Target, glycine cleavage system H protein: MKFTEEHEWLRAEDDVIVVGITEHATTQLGDIVFVELPEVGTTVVKDEEIVVIESVKAASDIMAPIDGEIVEVNTALTDNPGLANDDAIGDGWFFKIKPSDPSQMDGLMDEAAYNKLIS

Starting binder: MSKKEREEAIELTEEYIAEAVERLIKYGVDKLELKKLLKETSGDKNSKDYKHYESEYNETKKRIKRELKRFRNYKAELLRLQ

Computed backbone of the complex, before any changes:
């Protein structure tokens, strides 16, 4: 599992990468009340804002962690945004991306590096 | 503003926030349903059904954008009152 400084987690699953936000991120945001997901089929570039997250306390965007195409989004977050808080690492995933350059994963943090960052 | 007036404004603003959340979730679900209908009818993009769903899909996107702006304004007002 890989991580970004923006508190995204990335898990490889066959030829796609599953992306969500860490438990640390959900603690900082508080209760999530609205998520706007990208359109499936959208081509994105690393650091492009692609997800809007709203809580009563805060707003945050998810940036594309790598270049690629959005191939799936978690529509459960549309009618149950709190799933992102309740199961951030599991069922609370946001989108799946097919990387245009898989080597971009090599520049991301592993769990030990991420845990050091948030300590 | 008096303490009572401020407390009443907070309660009203919290009510508006709750209503905005309900609308955002509803519109998000509407958008998903319209996207499915667009996919199901995409074999004939000149059909009345496809054009109707496309119009409703675009209008739903506009509703989300407007409601999100309202929601953010209510959040800002709540912070100001506290």
């Amino acid at each position: 599992m890989k991580f970004t400084e923006e508190h995204e987690w990335l898990r490889a699953e066959d030829d796609v990468i599953v992306v969500g936000i860490t438990e640390h991120a959900t603690t900082q945001l508080g209760d999530i009340v609205f998520v706007e997901l990208p359109e499936v089929g959208t081509t994105v570039v690393k650091d492009e804002e692609i997800v809007v997250i709203e809580s009563v306390k805060a707003a945050s965007d998810i940036m594309a962690p790598i270049d690629g195409e959005i191939v799936e989004v978690n529509t459960a977050l549309t009618d149950n945004p709190g799933l992102a808080n309740d199961d951030a690492i599991g069922d609370g995933w946001f989108f799946k991306i097919k990387p245009s350059d898989p080597s971009q994963m090599d520049g991301l943090m592993d769990e030990a590096a991420y845990n050091k960052l948030i300590s | 503003m008096s303490k009572k007036e401020r407390e009443e404004a907070i309660e009203l603003t919290e009510e508006y926030i709750a209503e905005a959340v309900e609308r955002l979730i509803k519109y998000g679900v509407d958008k998903l349903e319209l996207k499915k209908l667009l996919k199901e009818t995409s074999g004939d993009k000149n059909s009345k059904d496809y054009k109707h769903y496309e119009s409703e899909y675009n209008e739903t996107k506009k509703r989300i954008k407007r409601e999100l702006k309202r929601f953010r304004n209510y959040k800002a007002e709540l912070l100001r009152l506290q």

Every structure and binding outcome here was predicted by computation, and none was measured.

## Trial 1: I25F and Y57F

With I25F and Y57F, the binder was predicted to bind far worse than the reference, meaning the best design so far, here the starting one. Ile25 in the binder's first helix had packed against target Pro81, and Tyr57 in its second helix had hydrogen-bonded to target Glu39. The variant had no reliable placement on the target. Crowding at position 25 or loss of the tyrosine hydroxyl could have been responsible.

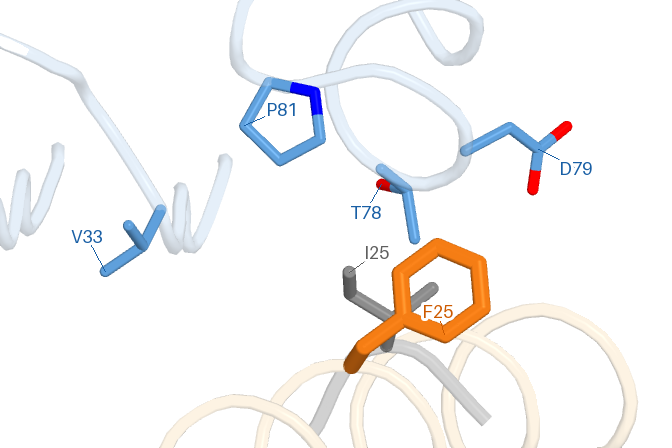
I25F near target Val33, Thr78, Asp79 and Pro81, with the old side chain gray, the new one orange and target residues blue. In every panel, a dashed line is a polar contact in that particular model; the text counts only contacts that most of the models share.

## Trial 2: R72E and K75V

Under R72E and K75V, predicted affinity fell sharply. Binder Arg72 and Lys75, both in the second helix, had formed salt bridges with target Glu54. Lys75 had also hydrogen-bonded to the target backbone at Ser55 and Ala58 and rested against Val56. No dependable pose emerged, plausibly because glutamate would repel Glu54 and valine's side chain cannot make those polar bonds.

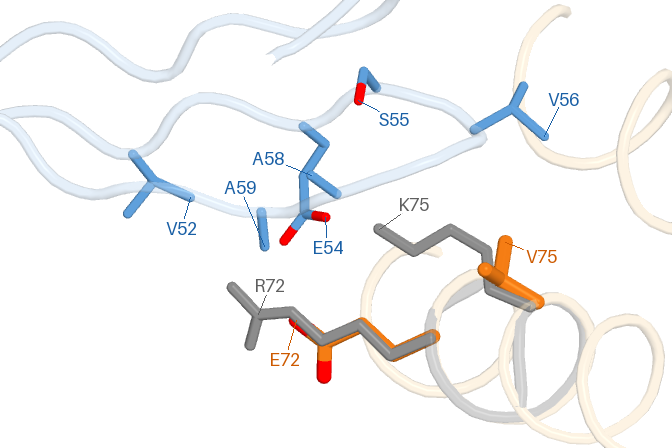
R72E and K75V beside target Glu54, Ser55, Val56 and Ala58.

## Trial 3: I25L and K75Q

The I25L and K75Q variant, set against the reference, was predicted to be a much weaker binder, and its position on the target was uncertain. Glutamine can donate hydrogen bonds but lacks the charge that paired binder Lys75 with target Glu54. Leucine branches differently from isoleucine and might have fitted target Pro81 less well, so neither substitution could be singled out.

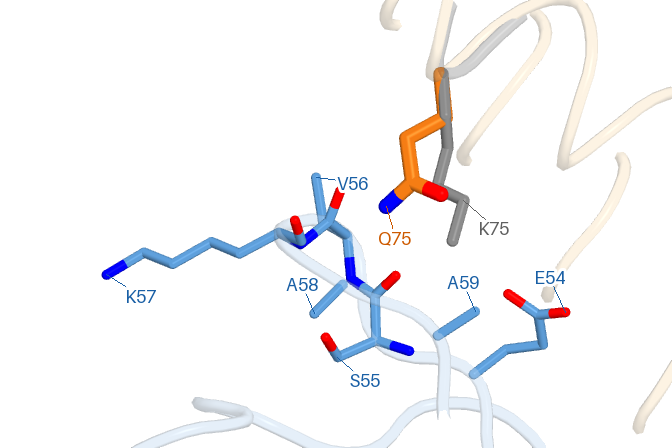
K75Q beside target Glu54, Ser55, Val56 and Ala58.

## Trial 4: V21F and I25F

For the V21F and I25F variant, the modelled interface bound far worse. Binder Val21 and Ile25, a turn apart on the first helix, had lain against target Val33 and Pro81 respectively. The model could not place the variant with confidence. Aromatic rings may have been too bulky where compact side chains had let the helix sit close.

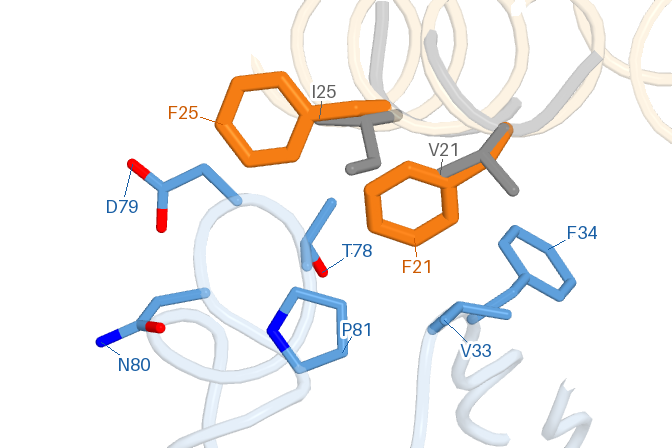
V21F and I25F near target Val33, Phe34 and Pro81.

## Trial 5: F71R

Under F71R alone, computed affinity dropped steeply, and no trustworthy pose remained. Phe71, in the binder's second helix, had packed against target Val33 and Glu54. Although arginine could in principle pair with Glu54, the result suggested that this position needed a broad nonpolar surface more than another positive charge.

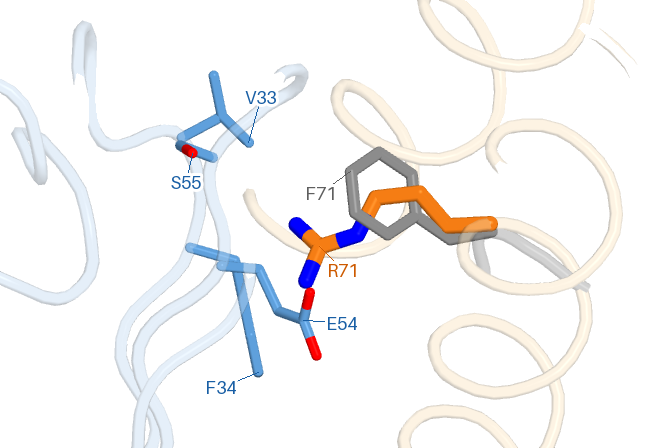
F71R beside target Val33, Phe34 and Glu54.

## Trial 6: L24W

Compared with the reference, the L24W variant was expected to be a far weaker binder. Leu24, in the binder's first helix, had packed against Phe34 on a target strand, as had binder Ile64 and Leu68 from the second helix. The variant lacked a credible pose, probably because tryptophan was too large for that shared space.

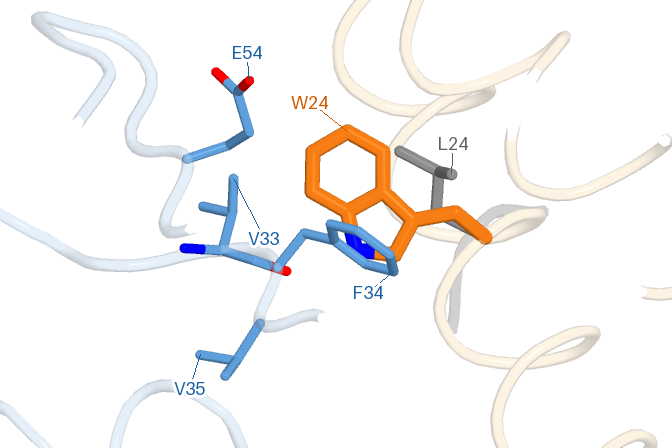
L24W beside target Val33, Phe34 and Val35.

## Trial 7: F71L

The F71L variant was predicted to bind worse, though the loss was smaller than with arginine. It too could not be positioned reliably. Leucine kept the position nonpolar but probably covered target Val33 and Glu54 less fully than the ring of binder Phe71 had. Shape and size appeared to matter alongside hydrophobicity.

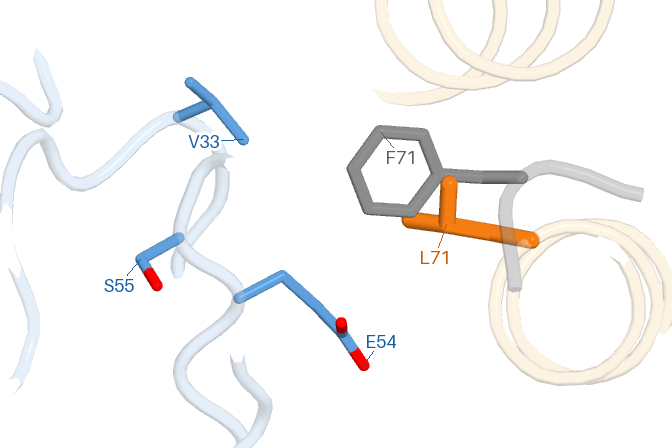
F71L beside target Val33, Glu54 and Ser55.

## Trial 8: K35S

Under K35S, predicted affinity rose, and the variant became the reference. Lys35, in the binder's first helix, had formed a salt bridge with Glu39 in a target loop, whereas serine only grazed that residue. The contacts did not explain the gain, but the salt bridge was evidently dispensable.

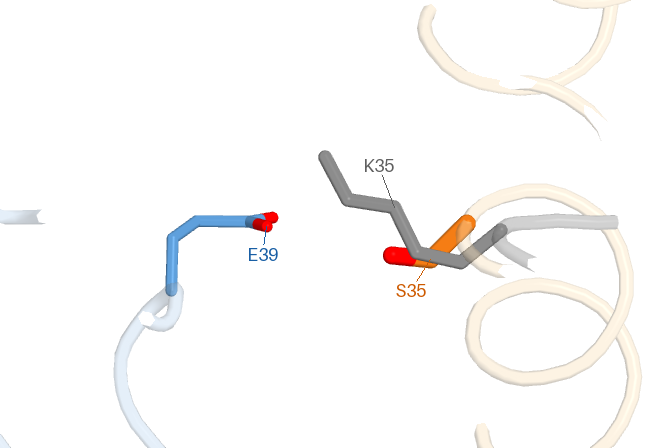
K35S beside target Glu39.

## Trial 9: K65R and K75R

Set against the reference, the K65R and K75R variant was a stronger predicted binder, and both substitutions were carried forward. In the binder's second helix, Lys65 had made no lasting target contact, while Arg65 formed a salt bridge with target Glu36. Binder Arg75 kept lysine's salt bridge to target Glu54, its backbone hydrogen bonds to Ser55 and Ala58 and its packing on Val56, and also lay against Lys57 and Ala58. Arginine's longer reach and flat, hydrogen-bonding tip may have suited both sites, although either substitution could have supplied the gain.

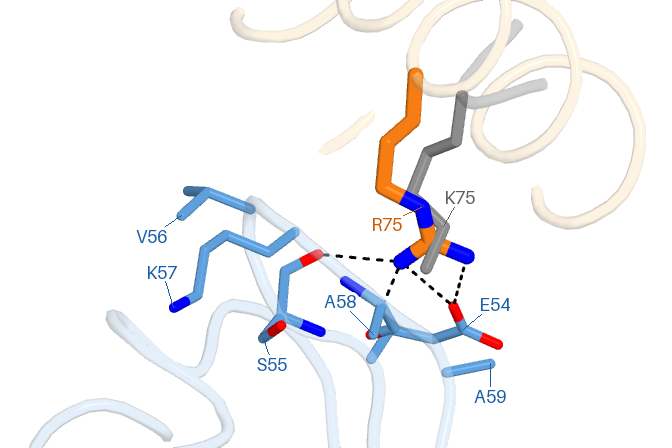
K75R beside target Glu54, Ser55, Val56, Lys57 and Ala58.

## Trial 10: L32F and R75D

With L32F and R75D, modelled binding was far worse, and the pose became uncertain. Leu32, in the binder's first helix, had packed against Thr75 in a target helix, where phenylalanine may have been too large. Aspartate at binder position 75 would have brought a negative charge toward target Glu54 and could not have reproduced arginine's bonds to the backbone. Their separate effects were unresolved.

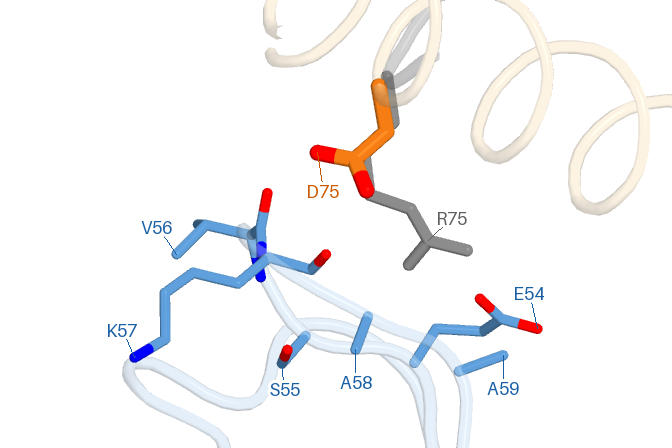
R75D beside target Glu54, Ser55, Lys57 and Ala58.

## Trial 11: K39R

Under K39R, computed affinity went up, and the substitution joined the reference. Neither lysine nor arginine at this position in the binder's first helix touched the target consistently. Elsewhere, binder Tyr57 gained packing against target Glu39. An indirect adjustment of the helices was possible, but the contacts did not establish a cause.

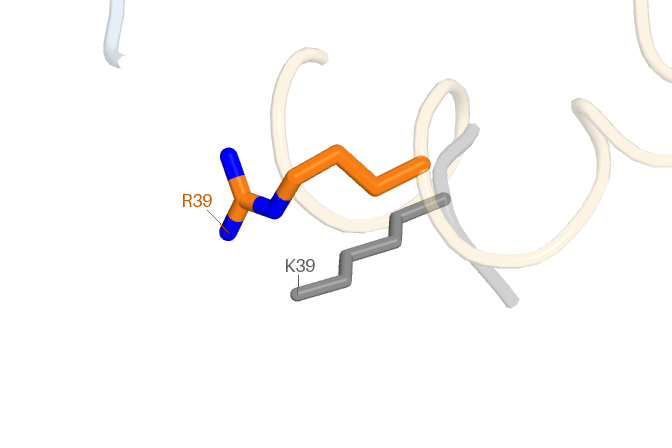
K39R on the binder, with no target residue close enough to be drawn.

## Trial 12: R72E and L79F

The R72E and L79F variant was predicted to be a much weaker binder than the reference and had no dependable pose. Binder Arg72 had formed a salt bridge with target Glu54, whereas Leu79, farther along the second helix, had no regular target contact. Charge reversal was the likelier cause, consistent with trial 2, though R72E was not tested alone.

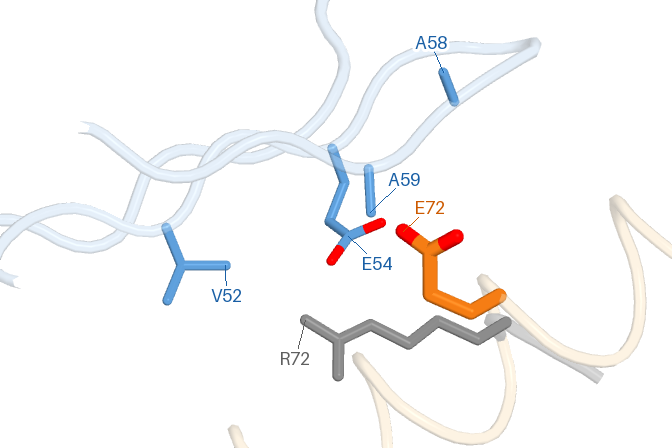
R72E beside target Val52, Glu54 and Ala59.

## Trial 13: R75Q and L79V

For the R75Q and L79V variant, the interface was predicted to bind far worse, and its geometry was left in doubt. Binder Arg75 had engaged target Glu54 and the backbone of Ser55 and Ala58, while binder Leu79 had no persistent contact to lose. As in trial 3, neutral glutamine seemed a poor replacement for a positive side chain, though an indirect effect of L79V could not be excluded.

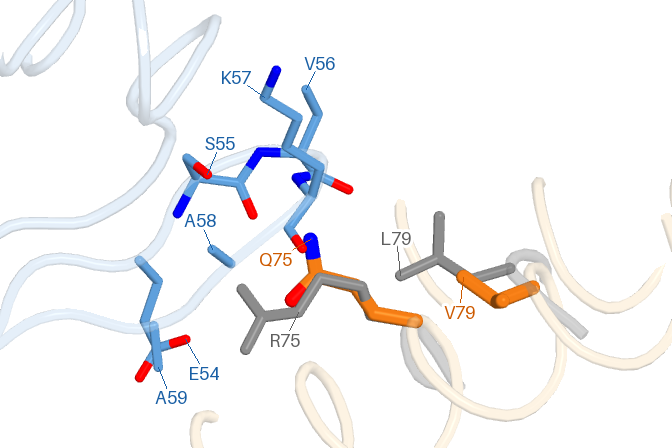
R75Q and L79V, with target Glu54, Ser55, Lys57 and Ala58.

## Trial 14: Y57H and K62G

Under Y57H and K62G, expected affinity increased, and both entered the reference. Binder His57 retained tyrosine's hydrogen bond to target Glu39 but not its packing there. Position 62, also in the binder's second helix, made no sustained target contact as lysine or glycine. A smaller hydrogen-bonding ring apparently sufficed beside Glu39, but the contacts neither explained the gain nor assigned it to one substitution.

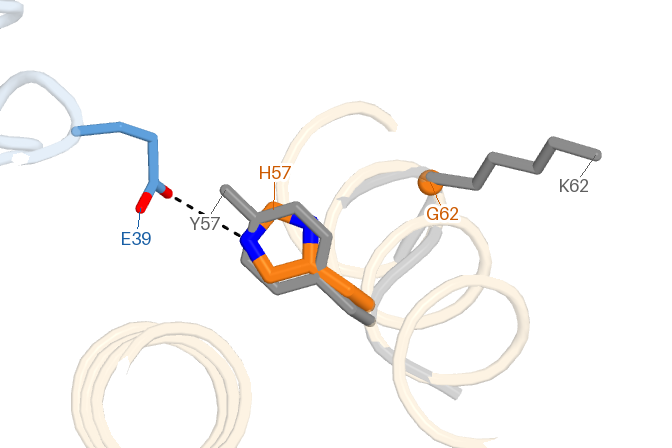
Y57H and K62G, with target Glu39.

## Trial 15: G28E and I64T

Relative to the reference, the G28E and I64T variant was a weaker predicted binder. Gly28, in the binder's first helix, had only brushed target Thr78. Glutamate packed against target Phe34, Glu36 and Thr78, but placed its negative charge near that of Glu36. Meanwhile, binder Ile64's packing on target Phe34 gave way to threonine's faint contact with Phe34 and Glu36. Repulsion, lost nonpolar packing or both probably outweighed the added contacts.

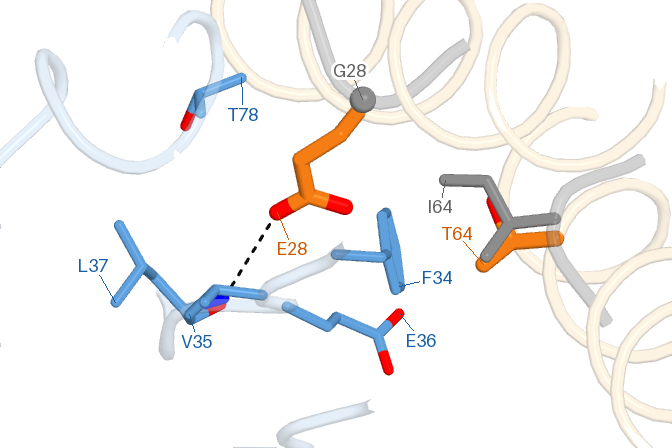
G28E and I64T near target Phe34, Glu36 and Thr78.

## Trial 16: S35L and L68F

With S35L and L68F, the binder was modelled as binding far worse and could not be placed reliably. In the reference, binder Ser35 had come to hydrogen-bond with target Glu39, which leucine's side chain cannot do. Binder Leu68 had packed against target Phe34 and Glu54, where phenylalanine may have been crowded. Either substitution could have caused the loss.

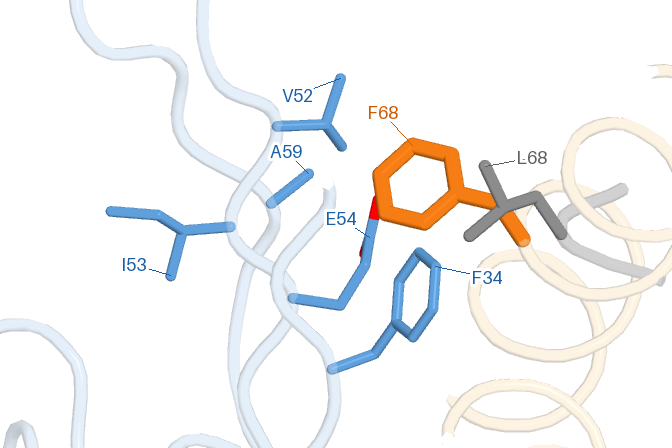
L68F beside target Phe34, Val52 and Glu54.

## What the predictions favored

The best design came from trial 14 and carried K35S, K39R, Y57H, K62G, K65R and K75R. It had a confidently modelled interface and was predicted to bind far better than the starting binder.

Final binder: MSKKEREEAIELTEEYIAEAVERLIKYGVDKLELSKLLRETSGDKNSKDYKHYESEHNETKGRIRRELKRFRNYRAELLRLQ

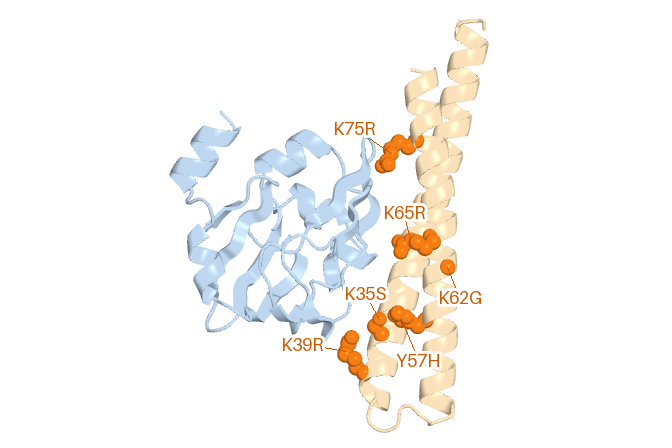
The final complex, with the target pale blue, the binder pale orange and side chains that differ from the start as orange spheres.

The predictions favored a closely fitted nonpolar center. Binder Leu24, Ile64 and Leu68 covered target Phe34, binder Val21 and Phe71 covered Val33, and binder Ile25, Val29 and Leu32 met the target's Pro81, Asp79, Thr75 and Thr78. Single substitutions supported keeping the ring at position 71 and avoiding tryptophan at 24. Paired substitutions suggested also avoiding phenylalanine at 21, 25, 32 and 68, and a smaller, polar residue at 64.

Around that center, the predictions favored positive side chains: binder Lys31 and Arg65 toward target Glu36, and binder Arg72 and Arg75 toward target Glu54, with Arg75 also bonding to the neighboring backbone. Target Glu39 was served by the smaller hydrogen-bonding side chains of binder Ser35 and His57, without a salt bridge. Every variant with an acid at binder position 28, 72 or 75, or a neutral residue at 75, lost predicted affinity. Each carried a second substitution, but the pattern argued against facing this acidic surface with negative charge or giving up the positive charges at Glu54.